Changing a nanobody against a putative phage tail fiber protein

The nanobody covers a short loop and the neighbouring strands of a putative tail fiber protein from an unclassified Caudoviricetes phage. This surface mixes hydrophobic side chains with small polar and charged ones.

Target sequence: MSVLLKNNARTTLATAISSVDTLIRVRVGHGDMFPTPTKPEEWFPVTIEDESGNIEVCRASLRNGDAISVQRGAEGSQARAFIAGAAVELRLTAGALADLKGMGGAGKLLLNITDAKLEGQ

Starting nanobody: QVQLVESGGGLVQAGGSLRLSCTASGYSIKNFPMAWYRQAPGKERELVAAINEFGRTEYADSVKGRFTISRDNTKNTVSLQMDSLKPEDTAVYYCNARGFDFTTGEDLDFWGQGTQVTVSS

Residues are numbered sequentially along each chain, not by an antibody scheme. The nanobody's CDR2 lies over the target's loop, Ser18 to Asp21, and nearby Thr22 and Gln71. Its CDR3 covers target Leu23, Arg25 and much of the stretch from Leu62 to Ser69.

All structures and effects described here are a model's predictions, not measurements, and real binding may differ. Each step is compared with its parent, the best design up to that point.

Step 1. F54L+F102V is predicted to bind much more weakly. In the parent, CDR2 Phe54 rests on target Thr22 and Gln71, while CDR3 Phe102 lies against target Leu23, Leu62, Arg63 and Ala67 to Ser69. With both rings replaced by smaller side chains, the model cannot place the nanobody reliably. Lost packing is a likely cause, but either change could be responsible.

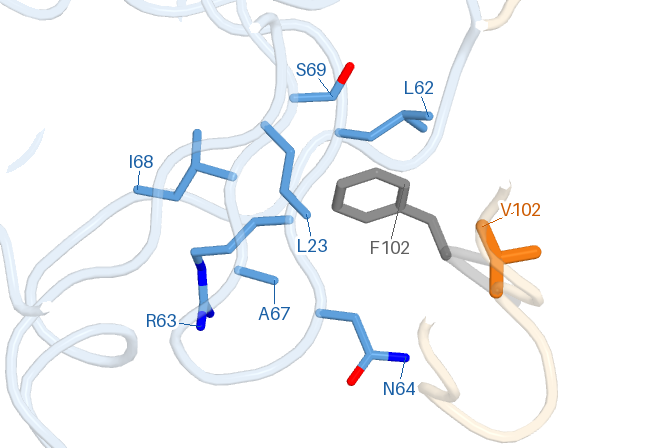
F102V overlaid on the parent's pose, with the old side chain gray, the new one orange and target residues, including Leu23, Leu62 and Ile68, blue. In every panel, a dashed line is a polar contact in that particular model; the text goes by what most predictions agree on, which may be fewer bonds.

Step 2. With F102W, predicted affinity falls sharply. Besides its packing, the parent's Phe102 makes a backbone hydrogen bond to target Asn64, whereas the variant has no dependable binding position. Tryptophan is still aromatic, so its larger ring system may simply exceed the space available.

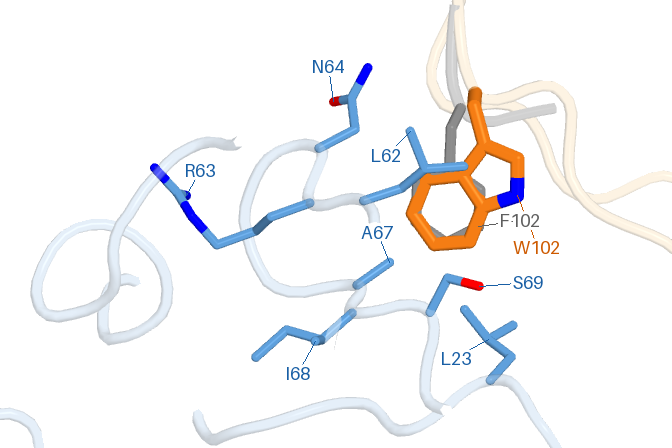
F102W among target Leu23, Leu62 to Asn64 and Ala67 to Ser69.

Step 3. P33Q is predicted to bind more tightly and becomes the parent. Pro33 in CDR1 has no consistent contact with the target, but glutamine hydrogen bonds to target Asp21 and the backbone of Val20. Its flexible amide apparently reaches polar groups that proline cannot use, outweighing the loss of contact between binder Phe100 and target Asn64.

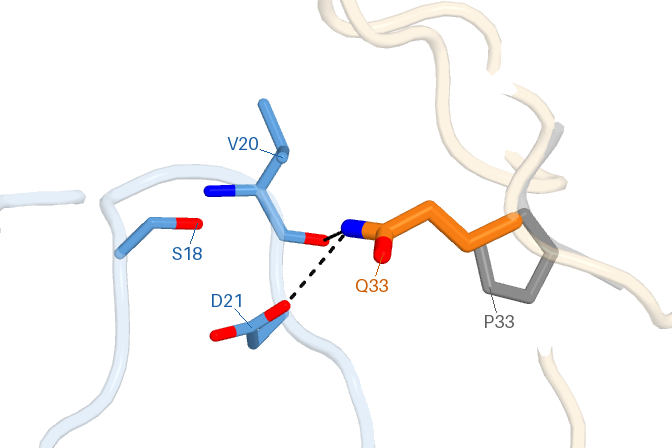
P33Q beside target Ser18, Val20 and Asp21.

Step 4. F54L alone is predicted to be very harmful. The binder's Phe54 leans on target Thr22 and Gln71, while leucine makes no lasting contact. Both side chains are hydrophobic, which suggests that the reach and flat face of the ring are what matter here.

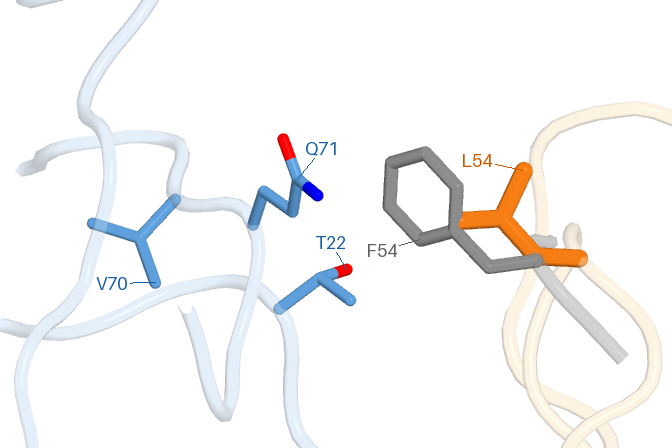
F54L with target Thr22, Val70 and Gln71.

Step 5. The predicted effect of N52L is strongly negative. Asn52 in CDR2 sits against target Val20 and Thr22 and hydrogen bonds to the Val20 backbone. Leucine is similar in size but cannot make that bond, which may be why the modelled complex becomes uncertain.

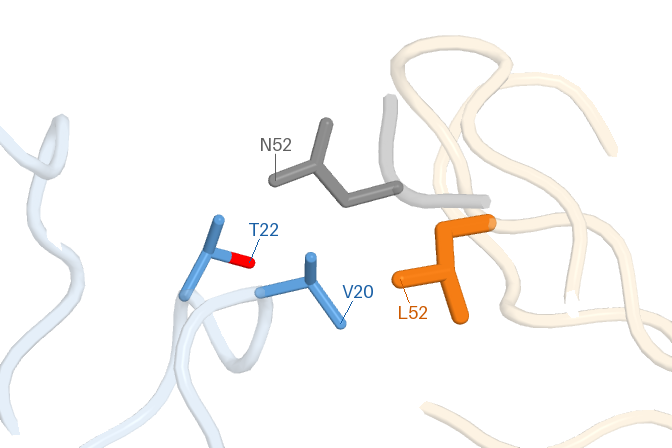
N52L next to target Val20 and Thr22.

Step 6. Predicted affinity rises with R56G, which joins P33Q in the parent. Arg56 in CDR2 lies against target Val20 and Ala79, whereas glycine only grazes Val20. The contacts do not explain the gain. Removing a bulky side chain, or freeing the backbone, might let CDR2 settle more comfortably.

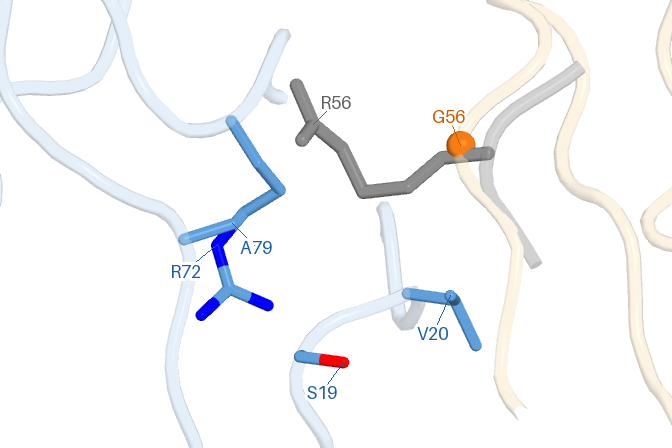
R56G with target Ser19, Val20, Arg72 and Ala79.

Step 7. F102Y is predicted to bind far more weakly. The snug fit of binder Phe102 against target Leu23, Leu62 and their neighbours gives way to a complex the model cannot settle on. Tyrosine adds only a hydroxyl, so this site may lack the room or the hydrogen bond partner for one.

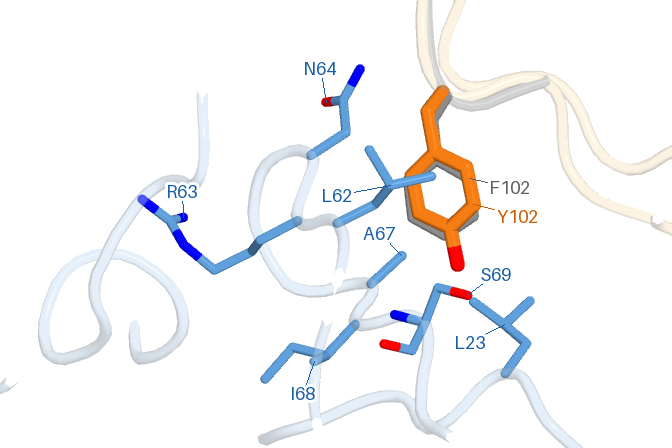
F102Y amid target residues including Leu23, Leu62 and Ser69.

Step 8. F54L+E58D makes predicted affinity fall steeply. Binder Leu54 loses target Thr22 and just brushes Gln71. In the same CDR, Asp58 keeps the contact with target Val20 but lacks the hydrogen bond that the longer Glu58 makes to Ser18. F54L is already very harmful in the prediction at step 4, so the cost of E58D is unclear.

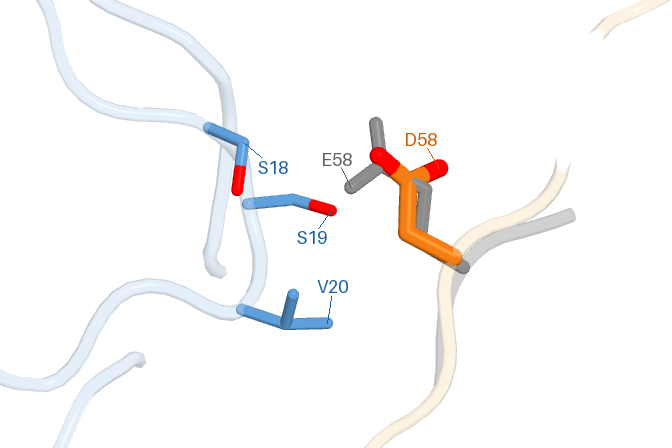
E58D beside target Ser18, Ser19 and Val20.

Step 9. G56F is predicted to be harmful. Like the parent's glycine, phenylalanine hardly meets target Val20, and it adds only a glancing contact with Arg72. Together with step 6, this suggests that bulk at binder position 56 earns too little to justify giving up glycine.

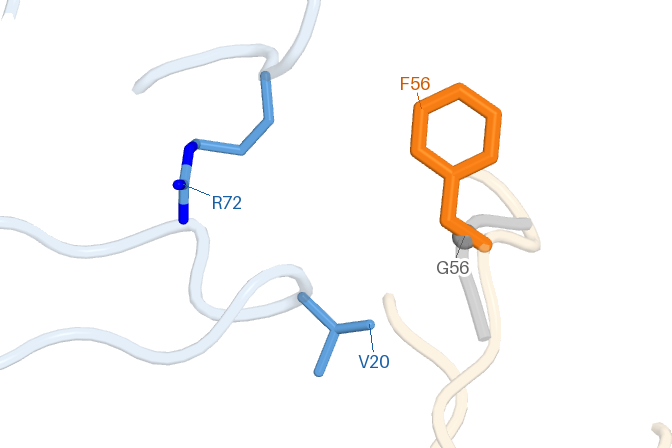
G56F near target Val20 and Arg72.

Step 10. For E53H+E58I, the predicted effect is negative. Binder His53 still rests on target Thr22, and Ile58 on target Val20, but the glutamates' hydrogen bonds to Thr22 and Ser18 are gone. Carboxylates are good partners for these hydroxyl-bearing residues, and packing alone seems a poor substitute. The share of each change is unknown.

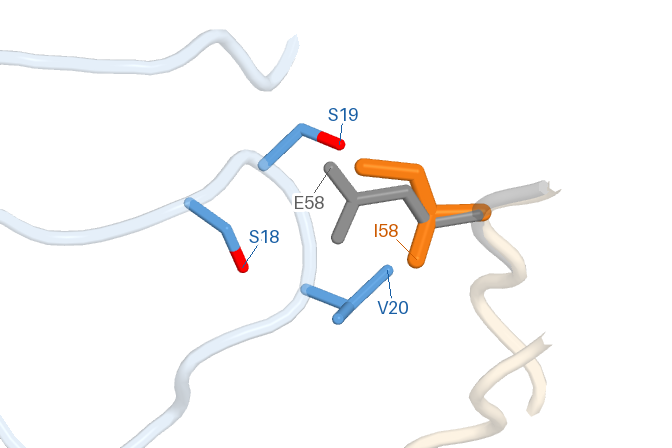
E58I alongside target Ser18, Ser19 and Val20.

Step 11. F54M+T57I is predicted to bind more weakly. Binder Met54 fails to maintain the ring's contacts with target Thr22 and Gln71. Binder position 57 stays peripheral, with threonine skimming target Ser19 and Val20 and isoleucine only Val20. Loss of the ring would fit step 4, though T57I may contribute.

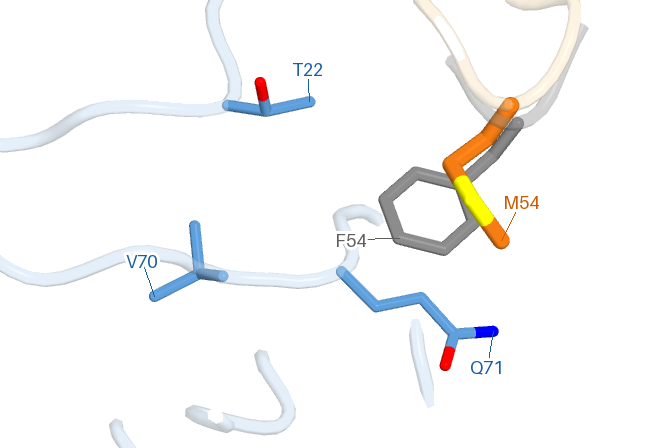
F54M with target Thr22, Val70 and Gln71.

Step 12. E53R+F100G has a large negative predicted effect. In the parent, Glu53 hydrogen bonds to target Thr22, and CDR3 Phe100 covers target Leu23 and Ala67. The variant has no trustworthy placement. One change reverses a charge, the other removes a hydrophobic ring and may loosen CDR3, and either could suffice.

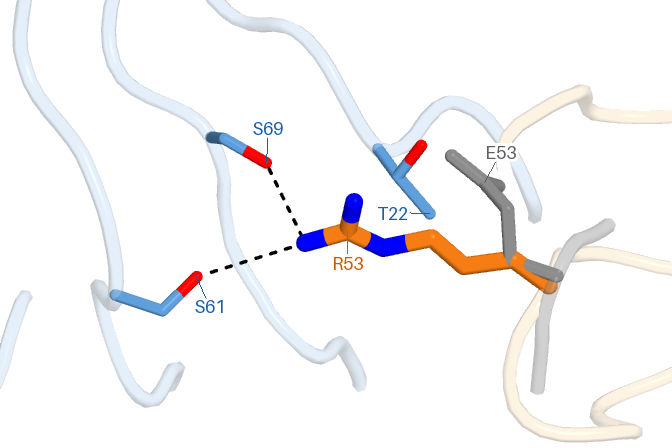
E53R near target Thr22, Ser61 and Ser69.

Step 13. Predicted affinity falls a long way with D107N. Asp107 in CDR3 forms a salt bridge with target Arg25, and with asparagine there the model is unsure where the nanobody sits. Because asparagine keeps nearly the same shape, the negative charge is probably the important feature.

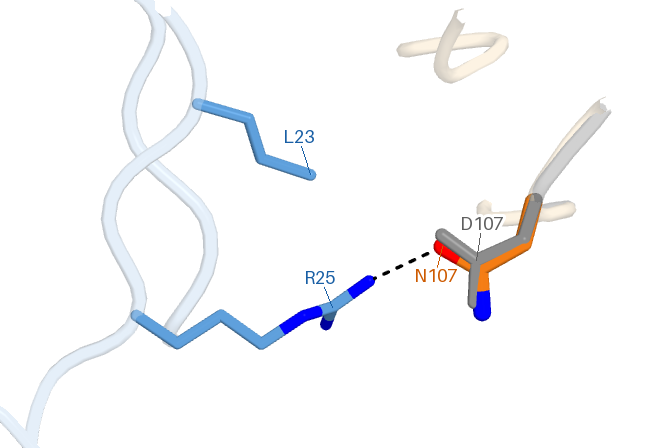
D107N beside target Leu23 and Arg25.

Step 14. F100W is predicted to be severely harmful. The parent's Phe100 meets the nonpolar side chains of target Leu23 and Ala67, but no convincing complex emerges with tryptophan. As at binder position 102, the larger ring may not fit against the target's strands.

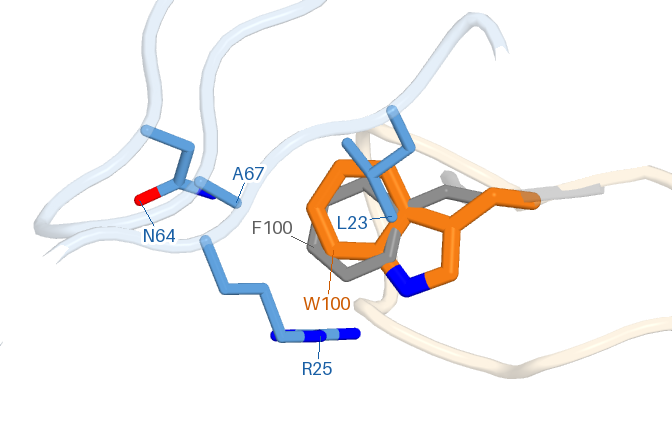
F100W with target Leu23, Arg25, Asn64 and Ala67.

Step 15. With F102Q, the nanobody is predicted to bind much more weakly. A flexible polar side chain replaces the ring lying across target Leu23, Leu62 and Ile68, and the binding position becomes ill defined. Taken with the other changes here, this points to a need for both the shape and the nonpolar character of phenylalanine.

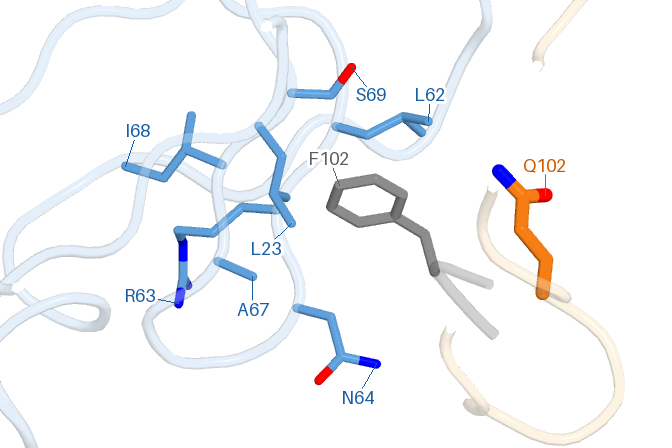
F102Q overlaid on the parent's pose, among target residues including Leu23, Leu62 and Ile68.

Step 16. N52Q brings a large fall in predicted affinity. Glutamine retains the amide with which binder Asn52 bonds to the backbone of target Val20, yet the model finds no reliable arrangement. The extra methylene may push the amide past its partner or crowd target Thr22.

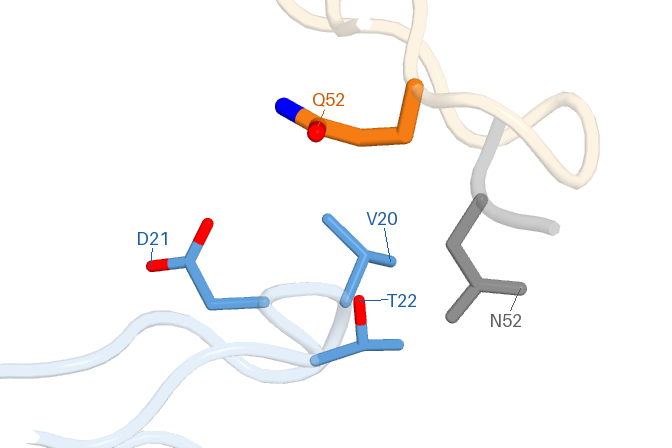
N52Q next to target Val20, Asp21 and Thr22.

Step 17. M34L+F54Y is predicted to bind more tightly, and both changes pass into the parent. Binder Tyr54 lies on target Thr22 and Gln71 as phenylalanine does, and neither methionine nor leucine at CDR1 position 34 steadily touches the target. The contacts therefore leave the gain unexplained. A hydroxyl may suit these polar neighbours, or Leu34 may improve packing inside the nanobody, but neither change can be credited alone.

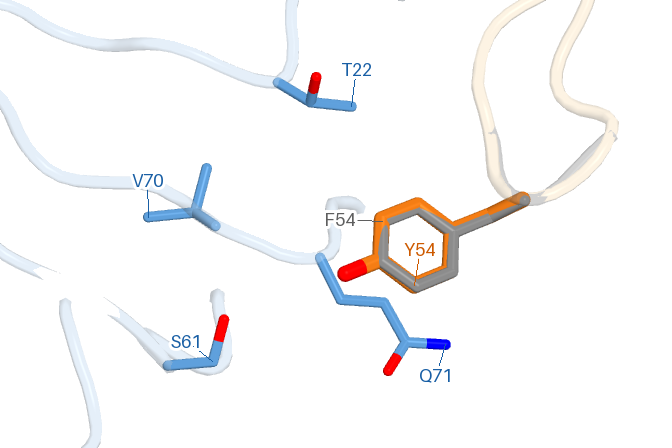
F54Y with target Thr22, Ser61, Val70 and Gln71.

Step 18. N52H is predicted to be highly harmful. The parent's Asn52 tucks against target Val20 and Thr22, bonding to the Val20 backbone, whereas the histidine variant cannot be positioned with confidence. Histidine can also donate a hydrogen bond, but its ring probably has an unsuitable size or geometry here.

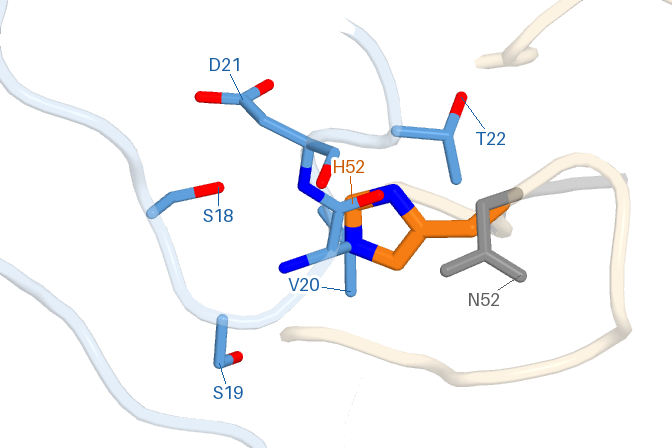
N52H overlaid on the parent's pose, beside target Ser18 to Thr22.

The best design overall is that of step 17, carrying P33Q+M34L+F54Y+R56G. It is predicted to bind much more tightly than the starting nanobody, and its interface is modelled with confidence.

Final nanobody: QVQLVESGGGLVQAGGSLRLSCTASGYSIKNFQLAWYRQAPGKERELVAAINEYGGTEYADSVKGRFTISRDNTKNTVSLQMDSLKPEDTAVYYCNARGFDFTTGEDLDFWGQGTQVTVSS

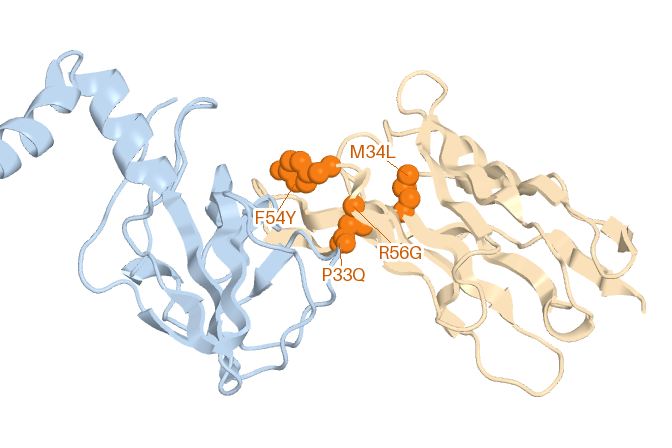
The whole final complex, with the target pale blue, the nanobody pale orange and the side chains that differ from the start as orange spheres.

On this target's strands, the predictions favor closely fitted nonpolar rings beside a charge pair. Binder Phe102 fills the site around target Leu23, Leu62 and Ile68, Phe100 covers Leu23 and Ala67, and Asp107 pairs with Arg25. They argue against tryptophan at either ring position, polar groups at 102 and loss of the charge at 107.

Along the target's loop, they favor hydrogen bonding side chains of suitable length: binder Gln33 for target Asp21, and binder Asn52 for the backbone of target Val20, where leucine, glutamine and histidine all fare badly. Binder Glu53 and Glu58, which bond to target Thr22 and Ser18 respectively, also seem worth keeping, although that evidence comes only from paired changes.

Over target Thr22 and Gln71, the predictions favor phenylalanine or tyrosine at binder position 54, the latter tested only with Leu34, and disfavor leucine and probably methionine. At binder position 56 they prefer glycine to bulky arginine or phenylalanine, even though it touches less of the target.